The target is an HTH ArsR-type domain-containing protein from Methanobacterium. The site spans helices, strands and loops, mixing charged side chains with aromatic ones, and the binder is a 116-residue nanobody.

Target sequence: MLTEFFRNYPRIRVIDLLLSHPYTEYSKKDIAECADIARGTLYEFFDELNKYKLIKPTRKIGNTQLYSIDMDSLAVKALNAFQNILAATGIGEEVEVHGEVEDIDGLFNDIDKIFEDEMGSR

Starting nanobody: QVQLQESGGGLVQAGGSLRLSCVASGRIDDSHDMVWFRQAPGKERKFVAAIDGDDTVYAESVKGRFTISRDNAKNTVHLQMNSLKPEDTAVYYCHSGDGYLNRHYWGKGTQVTVSS

Predicted starting complex, target first:
Amino acid sequence: MLTEFFRNYPRIRVIDLLLSHPYTEYSKKDIAECADIARGTLYEFFDELNKYKLIKPTRKIGNTQLYSIDMDSLAVKALNAFQNILAATGIGEEVEVHGEVEDIDGLFNDIDKIFEDEMGSR
Amino acid sequence: QVQLQESGGGLVQAGGSLRLSCVASGRIDDSHDMVWFRQAPGKERKFVAAIDGDDTVYAESVKGRFTISRDNAKNTVHLQMNSLKPEDTAVYYCHSGDGYLNRHYWGKGTQVTVSS
């Protein structure tokens, strides 16, 4: 979904992968393979994923560090809500409010809850 | 705190070789990634090679010509560059990232110039 809106850039492919599989742990090798990008390309932006708290380290197997999406970060919560809004409204078609009103309200409630949780948990 | 210092750059003829070194100071373990990047004038920084745990990764443009290695006893990473081409001309940077601490360290860079 994000790649349809933001184009098929490597960093968007990785973010889309991670959002779609919130409980999966990946090595950097796994991320590159599953997102279908070159390993070297991943290294060019991987540190930004950490910087913006999109991913977190989870555990180590041997010398390999694993990572998952950081579902507790505000950035991830906002991205997930945005992706849900895009899915509800449909890209490339006129939006029919009637057929999706309940879903749209649910998405806005999720967004409001995200901001309340982040502001309250500080 | 980690400080990185690159060395071994210089002017070399096409087809020649150079060996770059990156010495880390401060507290660094045998952790996850030591990376070489390069940046030609007016261009974006590009990945060259990495050691990540026991795994080595190379940009397609340098496979078979460059070899990355680590000497943990000396806190040093090397980049052996063979069969150099004018296209390899760039400032080469050493980088270390620690995912747990979200800390990123860059060296000052070392110039590699390959003349035709």

None of these binders was made or tested, so every structure and binding effect is a prediction. Residues are numbered sequentially along each chain, not by an antibody scheme.

## Round 1

Is the H104Y variant worth synthesizing for tighter binding? Likely yes, as it is predicted to bind better. In CDR3, tyrosine keeps the histidine's packing against target Asp47 but gives up its hydrogen bond, so the contacts alone do not explain the gain. This becomes the working design.

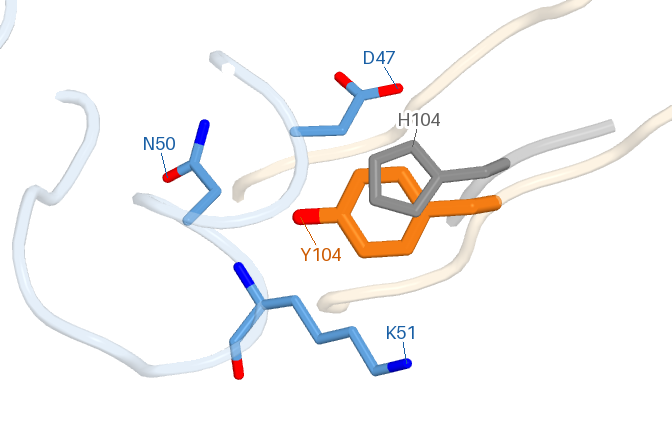
H104Y beside target Asp47, Asn50 and Lys51, with the old side chain gray, the new one orange and target residues blue. Throughout, dashed lines are the polar contacts of just the one model drawn; some don't hold up in repeat predictions, and the text doesn't count them.

## Round 2

Is the D33L variant a stronger binder? No, it is predicted to be far weaker. Asp33 in CDR1 forms a salt bridge with target Lys28, and with leucine no reliable binding arrangement emerges. The bridge probably outweighs any repulsion from nearby target Asp47.

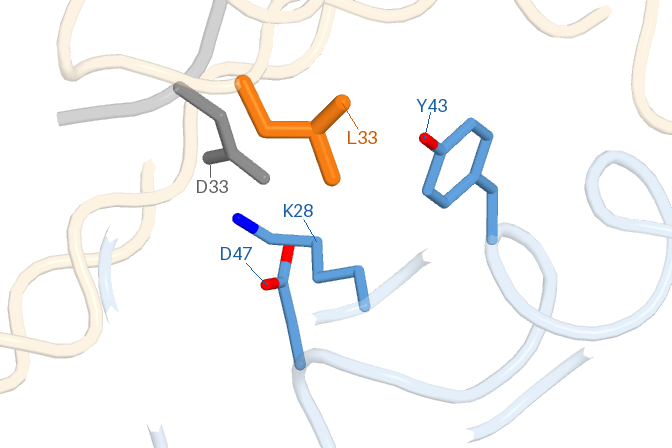
D33L with target Lys28, Tyr43 and Asp47.

## Round 3

Should Y104E leave binding intact, or change it? The predicted change is for the worse. Glutamate still touches target Asp47, but the two negative charges probably repel. Binder Asp54 and Tyr100 also lose packing contacts.

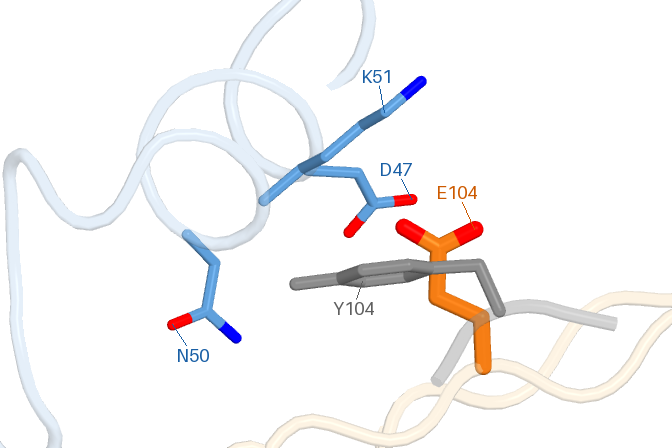
Y104E with target Asp47, Asn50 and Lys51.

## Round 4

Does D55W+Y104F hold the target more tightly? Seemingly not; its predicted grip loosens greatly, leaving no dependable pose. Tryptophan cannot reproduce the salt bridge from CDR2's Asp55 to target Arg39, while phenylalanine removes the hydroxyl of binder Tyr104. Their effects cannot be separated here.

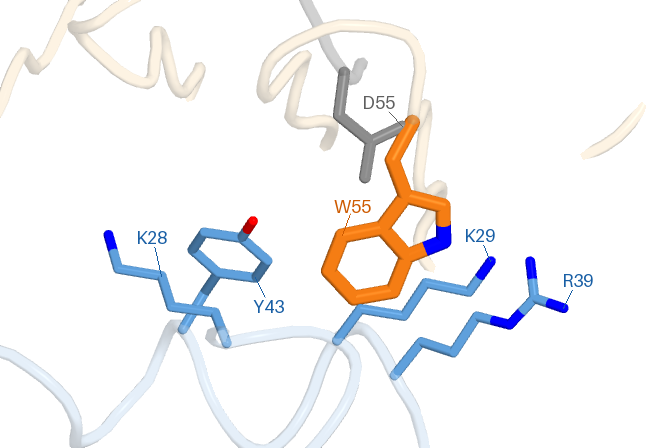
D55W with target Lys28, Lys29, Arg39 and Tyr43.

## Round 5

How does D55F alter the interaction? It greatly diminishes predicted binding. The salt bridge gives way to a ring that only grazes target Arg39 and Tyr43, suggesting that this position needs charge more than bulk.

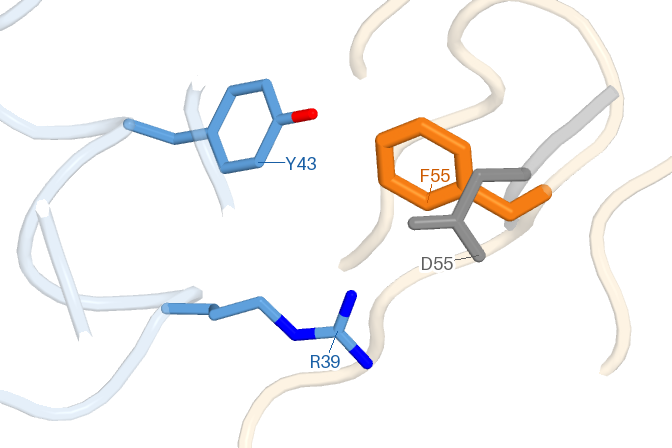
D55F with target Arg39 and Tyr43.

## Round 6

Would G53L+D54H help the binder engage? No, it is expected to hinder engagement severely. In CDR2, Leu53 rests against target Asn63, but His54 loses the aspartate's hydrogen bond and packing there. Contacts with target Tyr43 also shift from binder Asp52 and Val57 to Asp33, hinting at a displaced loop.

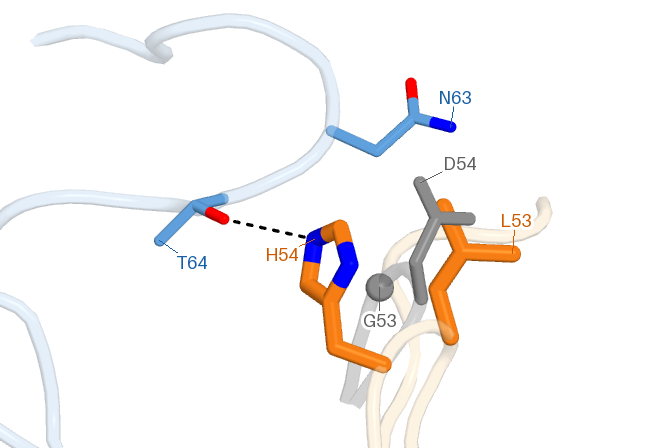
G53L+D54H with target Asn63 and Thr64.

## Round 7

Is D52Y worth making for a tighter hold? No, it is predicted to bind far worse. Asp52 in CDR2 hydrogen-bonds to target Tyr43, and the variant finds no convincing pose. A large ring may not fit where the short carboxylate sits.

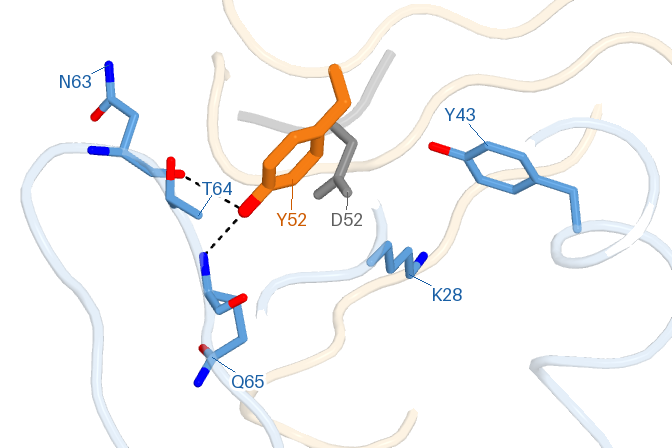
D52Y with target residues including Lys28, Tyr43 and Asn63.

## Round 8

Does G99H make a stronger binder? Yes, it is predicted to be stronger. Gly99 in CDR3 only brushes the target, whereas histidine nestles against target Phe46, Asn50, Pro57 and Tyr67. It hydrogen-bonds to target Asp47 and Tyr67 and makes a backbone hydrogen bond with Asn50, which binder Asn102 now bonds to as well. A ring with polar nitrogens seems to suit this partly hydrophobic, partly polar patch. The working design gains G99H.

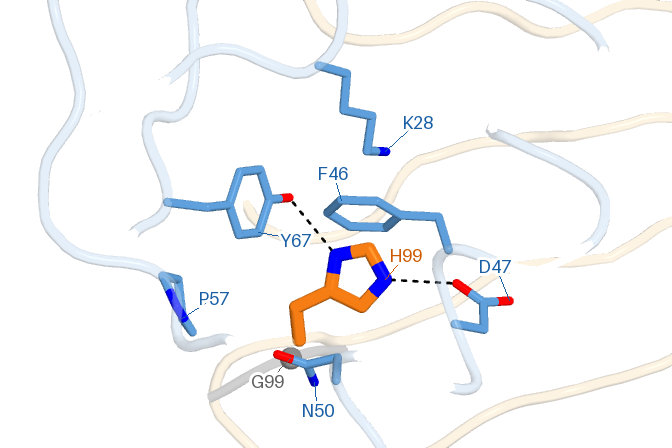
G99H with target residues including Phe46, Asp47, Asn50, Pro57 and Tyr67.

## Round 9

Should D30N change binding or leave it intact? It is expected to leave it about the same. This CDR1 position lies at the rim, where aspartate skims target Lys60 and asparagine skims target Asn63. The mutation is not kept.

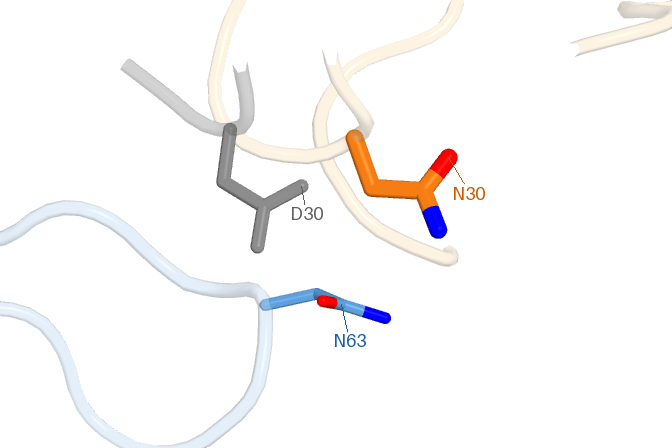
D30N near target Asn63, with the old binder laid onto the new pose.

## Round 10

Does H99L+Y104V tighten the grip? Seemingly not; the modelled grip is far looser. Leu99 retains only packing on target Tyr67, without histidine's hydrogen bonds. Binder Tyr104 by now also hydrogen-bonds to target Asn50 and the Lys51 backbone, whereas valine only rests on target Asp47. Both losses plausibly contribute.

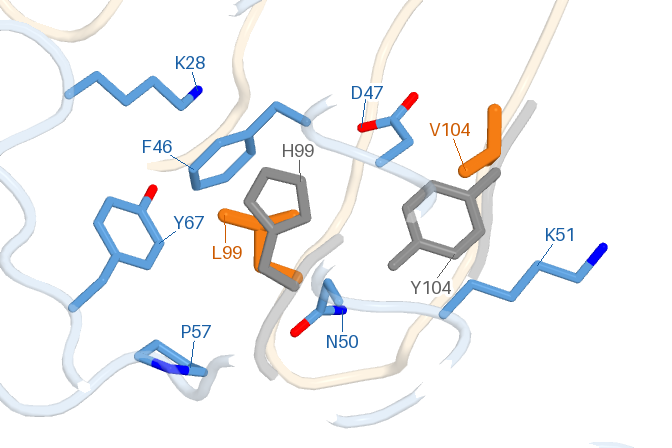
H99L+Y104V with target residues including Asp47, Asn50, Lys51 and Tyr67.

## Round 11

What does G53S+Y104T do to the interaction? The predicted interaction is diminished. Ser53 gains a hydrogen bond to the backbone of target Asn63, but binder Asp54 stops packing on that residue. Thr104, apparently too short, loses tyrosine's contacts with target Asn50 and Lys51. Either mutation could be responsible.

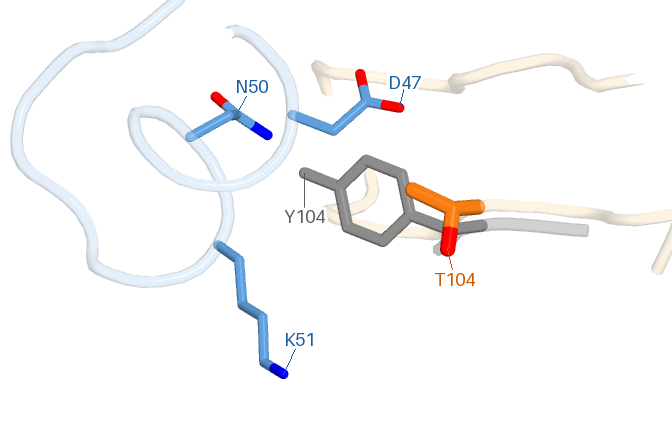
Y104T with target Asp47, Asn50 and Lys51.

## Round 12

Would you expect A50L+D52Q to help engagement? No, it is predicted to hinder it greatly. In CDR2, Leu50 reaches target Arg39 as well as Tyr43. Gln52 trades a salt bridge with target Lys28 and a hydrogen bond to Tyr43 for a bond to the target's Asn63 backbone. Binder Phe47 also comes off Tyr43, so added bulk, lost charge or both may unsettle this patch.

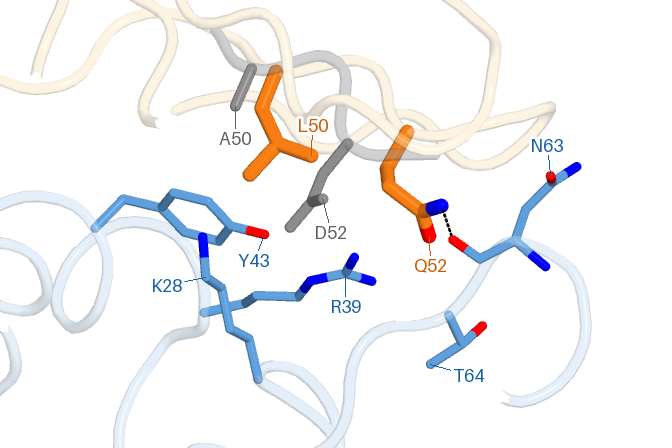
A50L+D52Q with target residues including Lys28, Arg39, Tyr43 and Asn63.

## Round 13

Is D30K+D55V worth synthesizing for better affinity? No, its predicted binding is worse. Lys30 stays at the rim, while Val55 forfeits the salt bridge with target Arg39. Given round 5, that loss is the likelier cause.

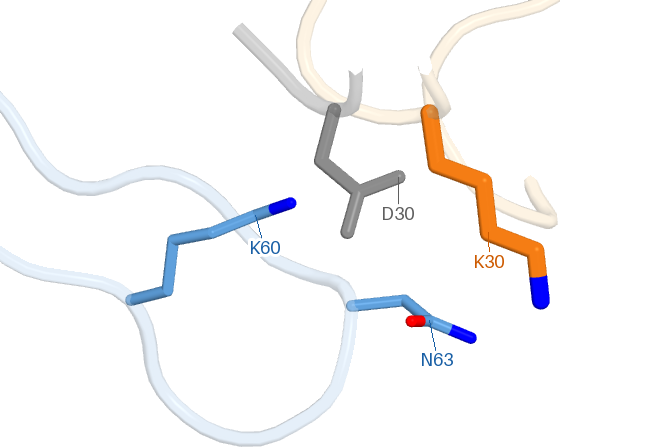
D30K with target Lys60 and Asn63.

## Round 14

Is the D30L variant a stronger binder? No, it is predicted to bind about as well. Like aspartate, leucine hardly reaches target Lys60, so its chemistry seems to matter little. The working design keeps Asp30.

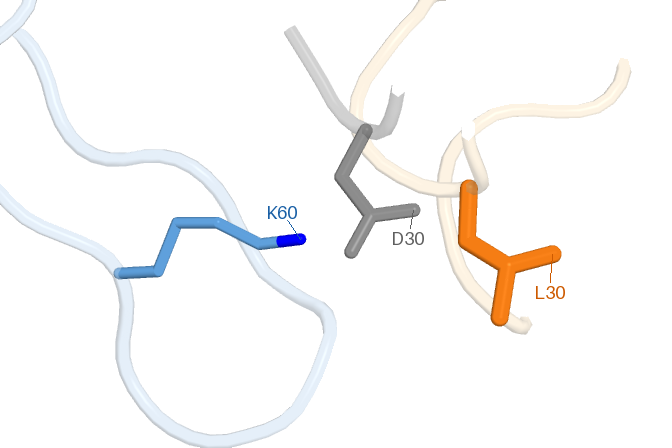
D30L with target Lys60.

## Round 15

Should V57M leave binding as it is? No, predicted binding changes for the worse. Both side chains lie against target Arg39 and Tyr43 from CDR2, so the contacts do not explain the drop. Compact valine may fit better than flexible methionine.

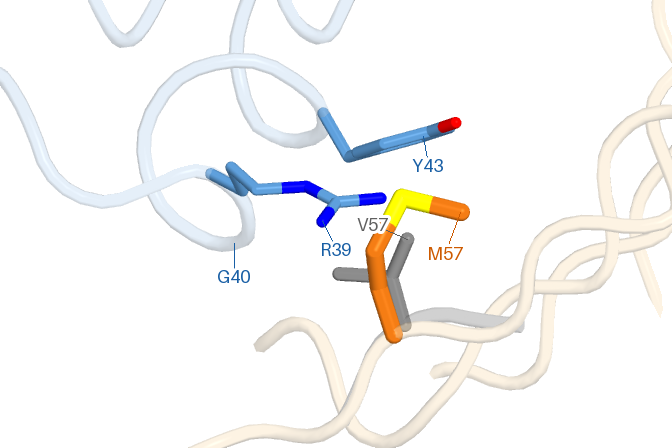
V57M with target Arg39, Gly40 and Tyr43.

## Round 16

Does G53E hold on more tightly? Seemingly not; its computed grip loosens. Glutamate packs against target Asn63 and Thr64 and hydrogen-bonds to the target backbone at Thr64 and Gln65. However, binder Asp54 loses its packing on Asn63, and binder His99 leaves target Pro57. A side chain here may disturb the surrounding fit.

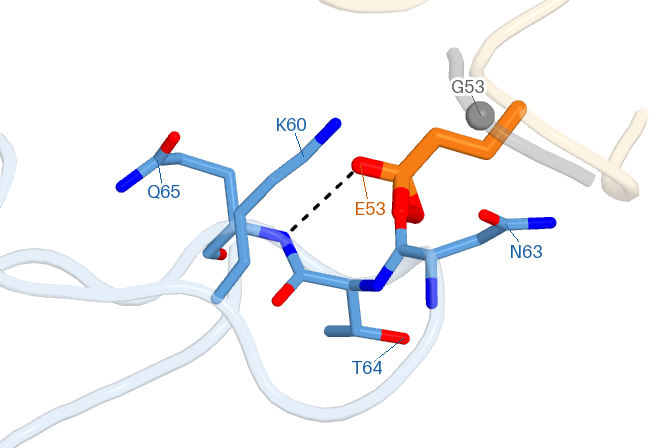
G53E with target Lys60, Asn63, Thr64 and Gln65.

## Round 17

How does G97S+N102R alter the interaction? The predicted interaction is enhanced. In CDR3, Ser97 hydrogen-bonds to target Asp47, where glycine has no lasting contact. Arg102 gives up asparagine's hydrogen bonds but lies along target Asn50, Lys51 and Lys53, despite the like charge of Lys53. Binder Asp52 loses its bridge to target Lys28. Neither mutation can be credited alone, and both join the working design.

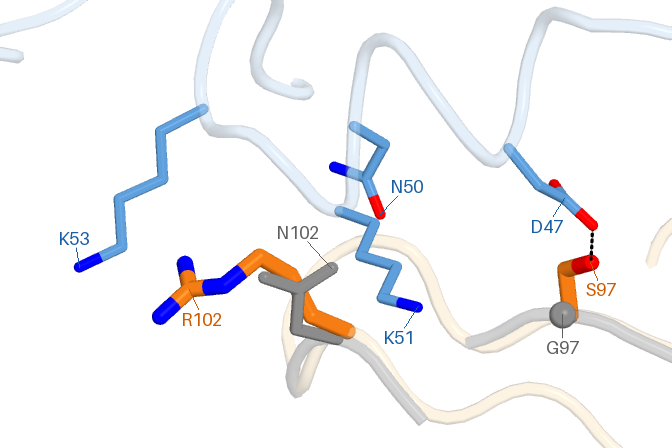
G97S+N102R with target Asp47, Asn50, Lys51 and Lys53.

## Round 18

Would D54G+R102L help the binder engage? No, predicted engagement seems unaffected. Gly54 loses the contacts with target Asn63, and Leu102 touches only target Asn50. In possible compensation, binder Ser31 meets target Lys60 and binder Asp52 regains its bridge to target Lys28. Neither mutation is kept.

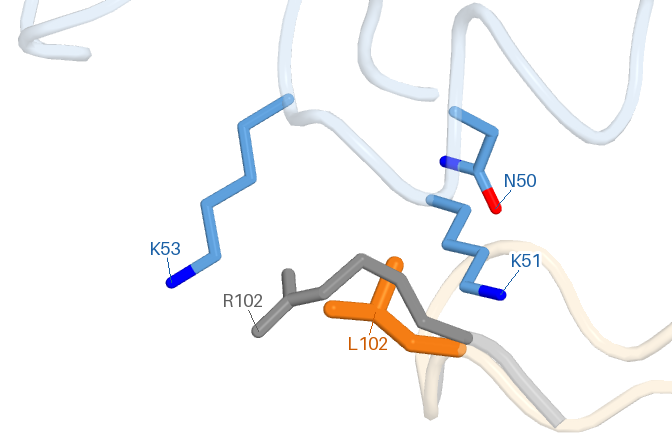
R102L with target Asn50, Lys51 and Lys53.

## What does this target want from a binder?

The best design is H104Y+G99H+G97S+N102R, which has a confidently modelled interface and is predicted to bind far better than the start.

Final nanobody: QVQLQESGGGLVQAGGSLRLSCVASGRIDDSHDMVWFRQAPGKERKFVAAIDGDDTVYAESVKGRFTISRDNAKNTVHLQMNSLKPEDTAVYYCHSSDHYLRRYYWGKGTQVTVSS

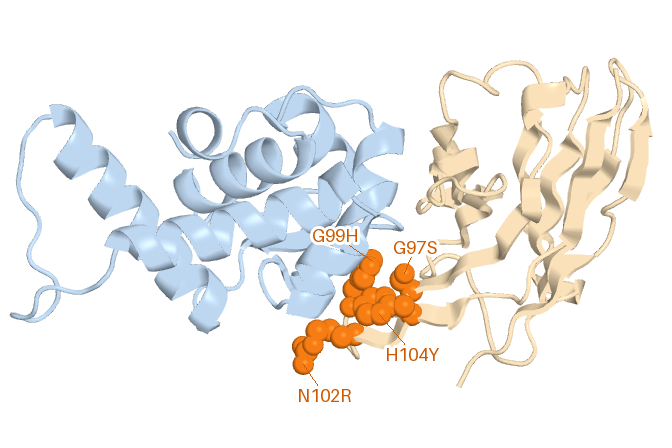
The final complex, target pale blue and binder pale orange, with side chains that differ from the start as orange spheres.

The predictions favor short acidic side chains at binder positions 33, 52 and 55, facing target Lys28, Arg39 and Tyr43. Around that tyrosine, binder Val35, Phe47, Ala50 and Val57 supply hydrophobic packing. In CDR3, they favor rings that both pack and hydrogen-bond: His99 against target Phe46, Pro57 and Tyr67, and Tyr104 along target Asp47, Asn50 and Lys51. The binder's small polar Ser97 and long Arg102 help as a pair.

They disfavor replacing those three aspartates with hydrophobic residues, placing an acid at binder position 104, or lengthening binder Val57. Binder position 30 seems tolerant, whereas every variant that replaces Gly53 is predicted to bind worse, even though each gains contacts there.